A glutamate on a helix of the target, a nuclear transport factor 2 family protein from Gammaproteobacteria, accepted hydrogen bonds from several residues of the starting nanobody's CDR2. Nearby, CDR1 lay against the same helix, while CDR3 reached a pair of arginines. Every structure and binding effect described here was predicted by computer, and none was measured.

Target sequence: MKKFSVLAAATVLLFAVTAYAQQPTWDKTQMEVWSLVEQSWVDDVAENGKWPAAYVHDNYSAWGDDTAAPRGKDSAISWSRFADENGNTLKYELAPEAIAVANDTAVVHYNVSMVTENHEGKRSSSVGRITEVLIRDGRGWKWLGGVSYEPKLNK

Starting nanobody: QVQLVESGGGLVQAGGSLRLSCAASGITDSLGLMGWYRQAPGKERELVAGISRFGTATYYADSVKGRFTISRDNAKNTVYLQMNSLKPEDTAVYYCAADDVFDLDDTYWGQGTQVTVSS

Co-folded model of the target and the binder:
């Protein structure tokens, strides 16, 4: 499963132009979590096999608006391989919004904009709103779950 | 194995500026959070500034906000600390640090670079 998938093409407002002027300032733990989120996009876009397998907890459960039901770890791994064979991400930008940390749990909210190319060479633009839940597991953080969807343009 | 090499330290008068650089080499593909710590004689090492993998989020200690700016060039695997309006209290050895995103218990450290601010 790609970090983000959309079911339909949409006009993209390039979030990055305004986001650079309003980057959040966080504590060390929030910065650690955010750097892991950023790295997960590096690996997913590189299609190097690390996302989701190296990042998710065994009890992972996530639900994007592109599927009828939530996906667990094994399902997410299988769908990530399929997605890699059917398209590539050409460009993406992440806009962090908020990270809440309590005990060993983090909830991350962010937006993404991206340009993808399918196997026929057709390009599309999309935006996504992503909420992900991470849990501290030993020496680092692991994804426990999340939701993603394409927001309506209203704010 | 990751190696961090700092440069750009030196002696400067109060009110002056310095720019520190930290170049990372080795197996750097999972380095995430990078930053700068400082340690004055007889004091604990303190986090001064941090920057996320893509530079989309930053941290600054209250004592340096508005005066120091951290930035990152991932093509060069280098992080920078622009230090403006320097004060004698900023005198310390400055250390570059980097965390592996998969192992937050094992922080990589540089050897340090001395910054001395004279009144």
């Amino acid at each position: 499963m790609k970090k983000f998938s959309v079911l339909a093409a949409a006009t993209v407002l390039l979030f990055a132009v305004t986001a650079y002027a309003q980057q959040p300032t966080w504590d060390k733990t929030q910065m650690e979590v955010w750097s892991l989120v950023e790295q997960s996009w590096v690996d997913d876009v590189a299609e190097n096999g690390k996302w989701p397998a190296a990042y998710v907890h065994d009890n992972y459960s996530a639900w994007g608006d592109d599927t009828a039901a939530p996906r667990g770890k094994d399902s997410a791994i299988s769908w990530s391989r399929f997605a890699d064979e059917n398209g590539n991400t050409l460009k993406y930008e992440l806009a962090p919004e908020a990270i809440a940390v309590a005990n060993d749990t983090a909830v991350v909210h962010y937006n993404v904009s991206m340009v993808t190319e399918n196997h026929e060479g057709k390009r599309s633009s999309s935006v996504g709103r992503i909420t992900e839940v991470l849990i501290r597991d030993g020496r680092g953080w692991k994804w426990l779950g999340g939701v993603s969807y394409e927001p309506k343009l209203n704010k | 194995q990751v190696q961090l090499v700092e440069s750009g330290g030196g002696l400067v008068q109060a009110g002056g500026s310095l720019r520190l650089s930290c170049a990372a080499s080795g197996i750097t593909d999972s380095l995430g959070l990078m930053g700068w710590y400082r340690q004055a004689p007889g004091k604990e090492r303190e986090l001064v500034a941090g920057i996320s993998r893509f530079g989309t989020a930053t941290y600054y200690a209250d004592s340096v906000k508005g005066r120091f700016t951290i930035s990152r060039d991932n093509a060069k695997n280098t992080v920078y600390l622009q230090m403006n309006s320097l004060k004698p209290e900023d005198t310390a050895v400055y250390y570059c640090a980097a965390d592996d995103v998969f192992d937050l218990d094992d922080t990589y450290w540089g050897q340090g670079t001395q910054v001395t601010v004279s009144s």

Numbering runs sequentially along each chain rather than following an antibody scheme, making that glutamate the target's E38. All edits were to the nanobody, and each variant was built from and compared with the incumbent, the best design up to that point.

## Variant 1: position 105

The edit was D to E at position 105 in CDR3, where the aspartate formed salt bridges with the target's R136 and R139. The variant scored level with the incumbent and was not kept. The glutamate held on to R139 but lost R136, so preserving the charge may have been enough, with the extra length offering no advantage.

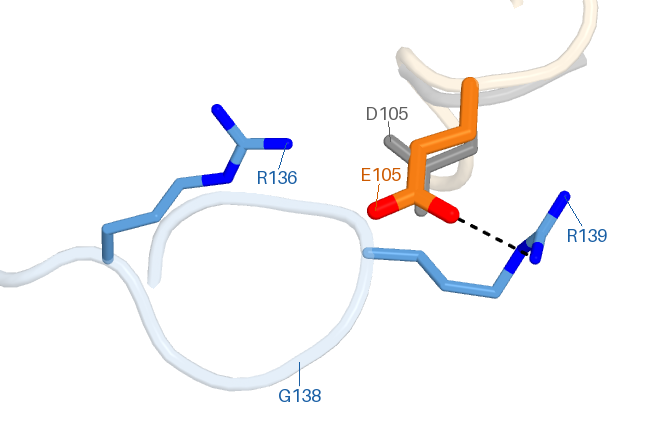
D to E at position 105 beside the target's R136 and R139, with the old side chain gray, the new one orange and target residues blue. These views use one predicted model apiece and draw its polar contacts as dashes; the text follows the consensus of the predictions, so the two can differ.

## Variant 2: positions 50 and 102

G to I at position 50 in CDR2 came with F to Y at position 102 in CDR3. The glycine had grazed the target's M31, and the phenylalanine had rested against its Y55. The pair scored far below the incumbent.

The isoleucine reached the target's K28 and M31, and the tyrosine hydrogen-bonded to D43 and Y55. However, backbone hydrogen bonds to the target's S35 and W26 disappeared. Added bulk may have shifted the loops, though the blame could not be assigned to one edit.

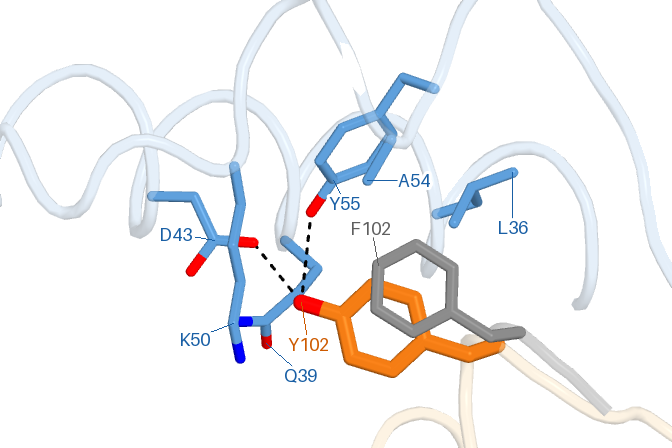
F to Y at position 102, near the target's L36, D43 and Y55.

## Variant 3: positions 58 and 102

This variant combined T to I at position 58 in CDR2 with F to G at position 102. The threonine had paired backbone to backbone with the target's W26, while the phenylalanine touched Y55. It underperformed the incumbent in silico by a wide margin.

The isoleucine preserved the backbone pairing, but the glycine made no lasting contact, and hydrogen bonds to the target's K28, S35 and Q39 were lost elsewhere. Removing the aromatic ring was a plausible cause, although neither edit was tested alone.

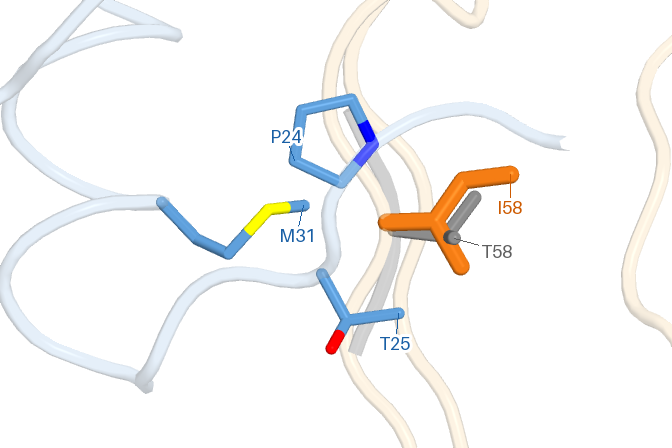
T to I at position 58, near the target's P24, T25 and M31.

## Variant 4: position 56

T to Y at position 56 replaced a CDR2 residue that hydrogen-bonded to the target's W34 and E38 and leaned on P96. The edit was predicted to destabilize the complex severely. The tyrosine merely brushed its surroundings and made neither bond, and the nanobody's T58 lost its pairing with the target's W26. The long ring probably could not put its hydroxyl where the compact threonine had.

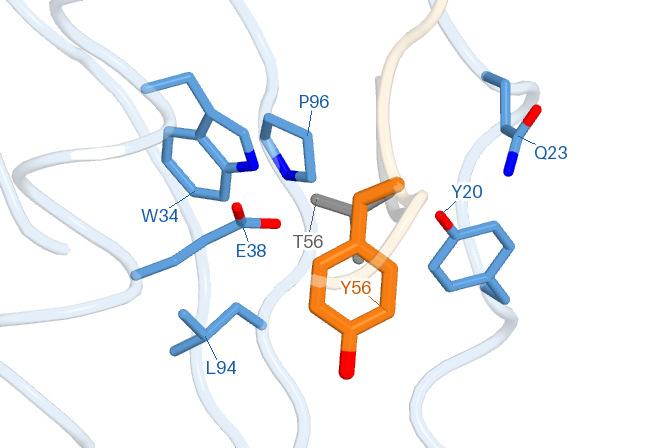
T to Y at position 56, near the target's W34, E38, L94 and P96.

## Variant 5: positions 30 and 52

The edits were S to K at position 30 in CDR1 and S to I at position 52 in CDR2. The first serine had only skimmed the target's Q39, and the second had hydrogen-bonded to E38. By the score, the result was much inferior to the incumbent.

The lysine found no stable partner. The isoleucine exchanged the E38 bond for contact with the target's M31, W34 and S35, while neighboring backbone bonds to S35 broke. Crowding against the helix may have contributed, but the edits were not separated.

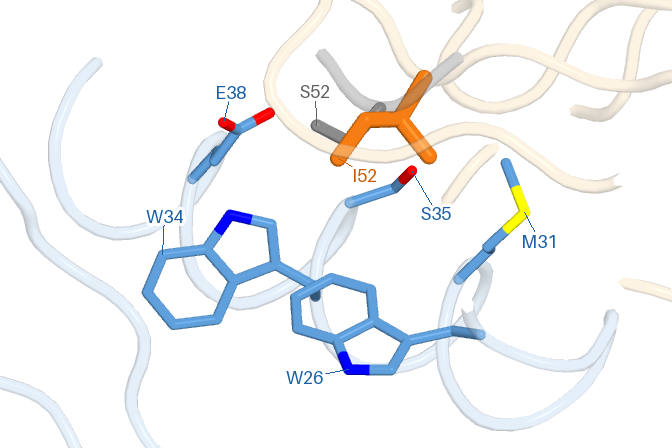
S to I at position 52, near the target's M31, W34, S35 and E38.

## Variant 6: positions 33 and 53

L to F at position 33 in CDR1 accompanied R to K at position 53 in CDR2. The leucine had touched the target's M31 and E32, with a backbone bond to S35, and the arginine had hydrogen-bonded to S35, E38 and Q39. The variant outperformed the incumbent in silico and replaced it, carrying both edits forward.

The phenylalanine lay against the target's K28 and M31, and the lysine added close contact with Q39. Both positions kept their hydrogen bonds. A snugger fit along the helix was a likely explanation, though either edit could have supplied the gain.

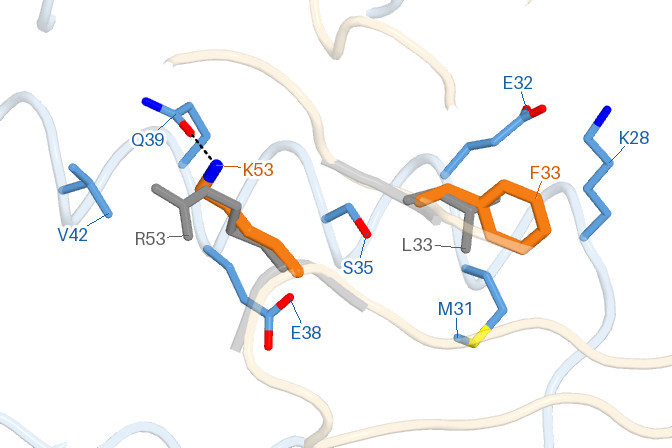
R to K at position 53 and L to F at position 33, near the target's K28, M31, S35, E38 and Q39.

## Variant 7: position 52

S to R at position 52 exchanged the serine bonded to the target's E38 for a long, positive side chain. The variant fell far below the incumbent's score. No reliable binding arrangement emerged, so its contacts could not be read. Although arginine complements glutamate in charge, it may have been too long for this space.

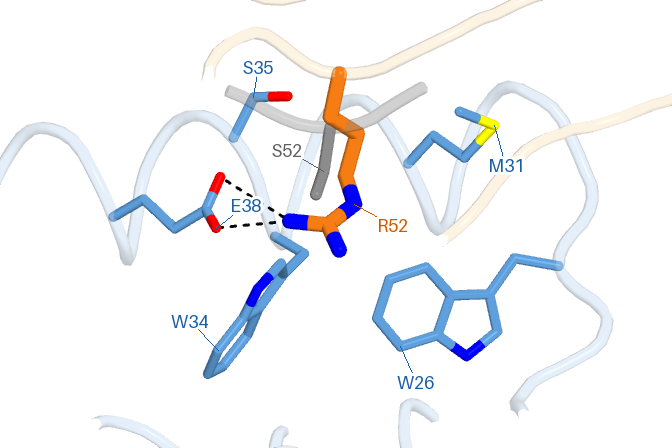
S to R at position 52, near the target's W34, S35 and E38.

## Variant 8: position 52

The same serine, with its bond to the target's E38, was changed by S to L at position 52. The score was essentially unchanged, and the incumbent stayed. Leucine nestled against the target's M31, W34 and S35, while the E38 bond and backbone bonds to S35 and Q39 were lost. New nonpolar contact apparently offset the polar losses, so this position could tolerate some added bulk.

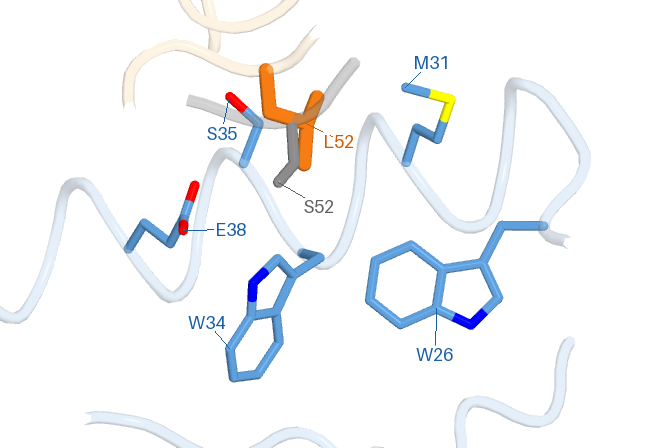
S to L at position 52, near the target's M31, W34, S35 and E38.

## Variant 9: positions 32 and 58

G to K at position 32 in CDR1 was paired with T to S at position 58. The glycine had made slight contact with the target's S35, and the threonine's backbone had bonded to those of P24 and W26. The variant underperformed badly in silico, and the nanobody could not be placed with confidence. Lysine was the more drastic substitution, but there were no dependable contacts to explain the result.

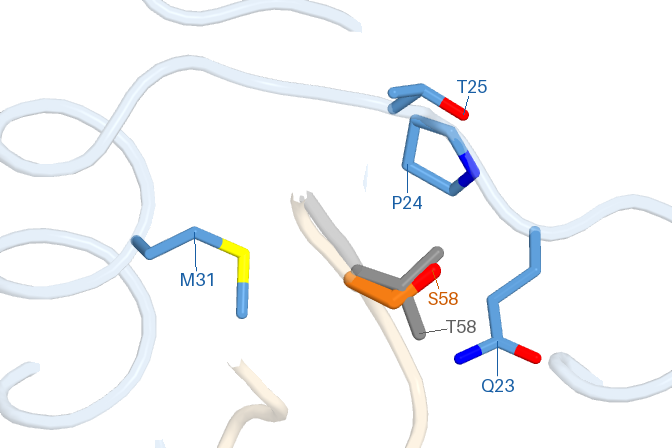
T to S at position 58, near the target's P24, T25 and M31.

## Variant 10: positions 32 and 101

Here G to Y at position 32 joined V to I at position 101 in CDR3. The glycine had just reached the target's S35, while the valine sat against S35, L36 and Q39. Together they were predicted to destabilize the complex greatly.

The tyrosine pressed against the target's S35 and bonded to it through its backbone, but the isoleucine retained only L36. Other hydrogen bonds to S35, E38 and Q39 vanished. The two enlarged residues may have competed for room on the helix.

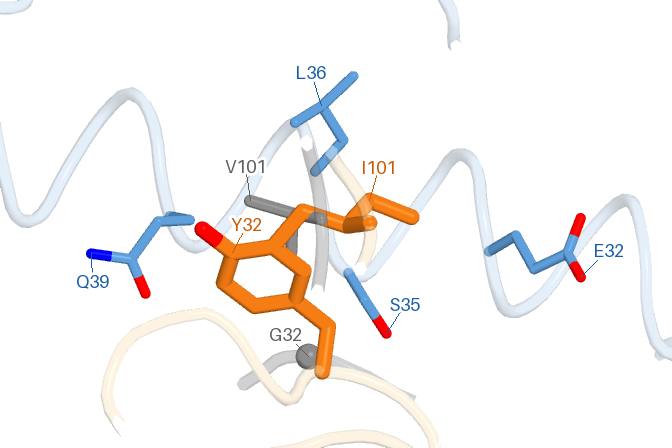
V to I at position 101 and G to Y at position 32, near the target's S35, L36 and Q39.

## Variant 11: position 57

A to L at position 57 enlarged a CDR2 residue that touched the target's W26 and M31. The edit was predicted to stabilize the complex, and this variant became the incumbent.

Leucine kept both contacts and extended to the target's W34 and P96. It probably filled a hydrophobic hollow that alanine had left partly empty. That seemed to outweigh the loss of hydrogen bonds from the nanobody's D29 and S52.

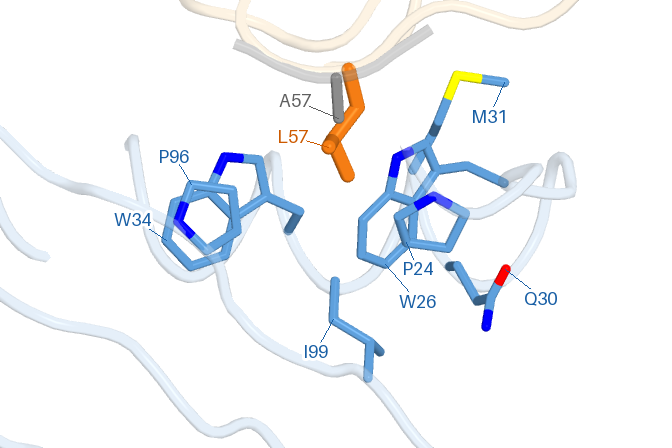
A to L at position 57, near the target's W26, M31, W34 and P96.

## Variant 12: positions 30 and 54

S to Y at position 30 was combined with F to L at position 54 in CDR2. The serine had been at the fringe of the target's Q39. The phenylalanine had touched E38, V42 and Y92, with a backbone bond to E38. This pair proved superior by the score, and both edits passed into the new incumbent.

The tyrosine lay along the target's Q39 and D43 and hydrogen-bonded to D43. The leucine kept the phenylalanine's contacts, and the nanobody's S52 regained its bond to the target's E38. The tyrosine's longer reach offered a plausible explanation, but its contribution was not isolated.

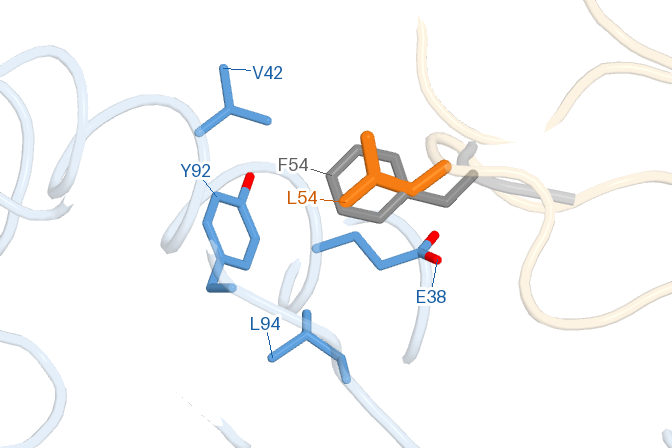
F to L at position 54, near the target's E38, V42 and Y92.

## Variant 13: positions 33 and 57

The edits were F to R at position 33 and L to P at position 57. The phenylalanine had covered the target's K28 and M31, and the leucine had contacted W26, M31, W34 and P96. The variant scored far below the incumbent.

The arginine kept the ring's contacts but placed a positive charge beside the target's K28, which lost its hydrogen bond to the nanobody's framework Y37. Proline reached only the two target tryptophans. Charge repulsion and a less well filled hollow could each have contributed.

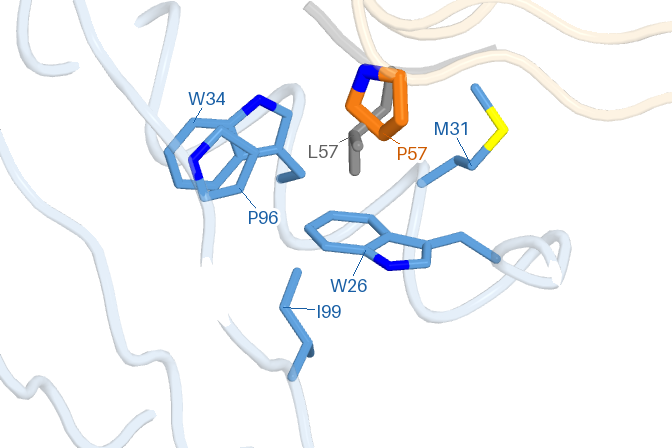
L to P at position 57, near the target's W26, M31, W34 and P96.

## Variant 14: position 102

F to Y at position 102 was now tested alone, on a ring that touched the target's L36, A54 and Y55. It underperformed the incumbent in silico.

The added hydroxyl bonded to the target's D43 and Y55, but the nanobody's Y30 lost its hold on D43, and its D105 lost the salt bridge to R136. The two nanobody tyrosines may have competed for one aspartate. That could not explain variant 2, which lacked Y30, but in neither case did the new bonds bring a net gain.

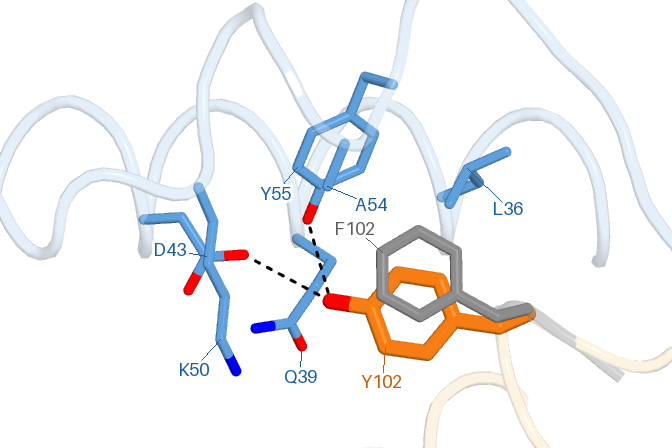
F to Y at position 102, near the target's L36, D43, A54 and Y55.

## Variant 15: positions 54 and 101

L to T at position 54 came with V to G at position 101. The leucine had contacted the target's E38, V42 and Y92, and the valine its S35, L36 and Q39. The combination was greatly inferior by the score.

Threonine added a hydrogen bond to the target's E38 but no longer reached V42 or Y92, and glycine only grazed L36. Lost nonpolar contact at either or both positions probably outweighed the new bond.

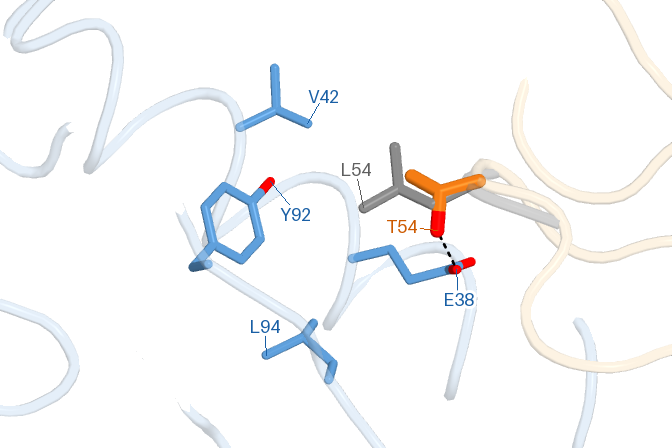
L to T at position 54, near the target's E38, V42 and Y92.

## Variant 16: position 32

G to Q at position 32 put a side chain where glycine had scarcely met the target's S35. A large destabilization of the complex was predicted.

Glutamine contacted the target's S35 and bonded to the backbone of L36. Meanwhile, the nanobody's V101 lost contact with the target's S35, its F102 with L36, and its D99 lost a salt bridge to K28. Together with the lysine and tyrosine variants, this suggested that the position had little room for a large side chain, or needed glycine's backbone flexibility.

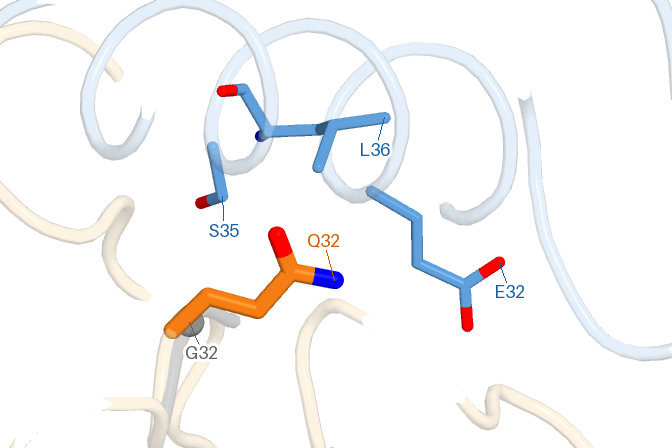
G to Q at position 32, near the target's E32, S35 and L36.

## What the predictions favor

The best design was variant 12, which scored far above the start and had a confidently predicted interface. It carried Y30, F33, K53, L54 and L57.

Final nanobody: QVQLVESGGGLVQAGGSLRLSCAASGITDYLGFMGWYRQAPGKERELVAGISKLGTLTYYADSVKGRFTISRDNAKNTVYLQMNSLKPEDTAVYYCAADDVFDLDDTYWGQGTQVTVSS

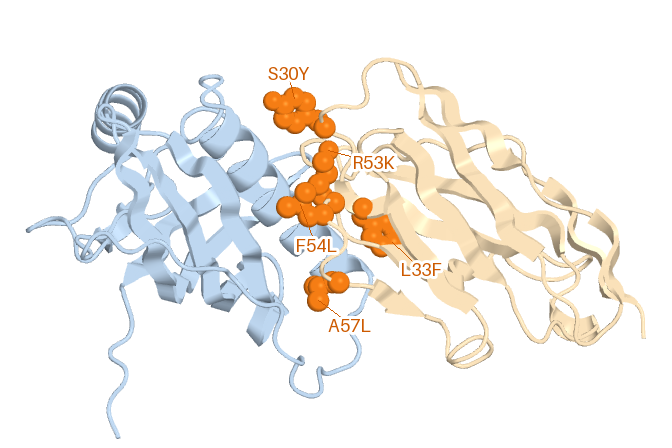
The final complex, with the target pale blue, the nanobody pale orange and side chains that differ from the start as orange spheres.

The predictions favored hydrophobic side chains around a polar core. Leucine at nanobody position 57, the only edit to improve the score on its own, fitted among the target's W26, M31, W34 and P96. The nanobody's L54 covered the target's V42 and Y92, its F33 covered K28 and M31, and its V101 and F102 flanked L36.

At the core, the target's E38 took hydrogen bonds from the nanobody's S52 and T56 and from the backbone at positions 53 and 54. A small hydroxyl side chain suited position 56, while position 52 also accepted leucine. At the edges, the nanobody's Y30 reached the target's D43, and its D103, D105 and D106 paired with R139, with D105 also engaging R136.

The predictions argued against replacing the nanobody's G32 with a large residue, and against arginine at position 52 or tyrosine at 56 or 102. Paired edits also cautioned, less conclusively, against positive charge near the target's K28 and against stripping nonpolar bulk from nanobody positions 54, 57, 101 and 102. Above all, they favored filling available space, since extra hydrogen bonds repeatedly failed to help when established contacts were lost.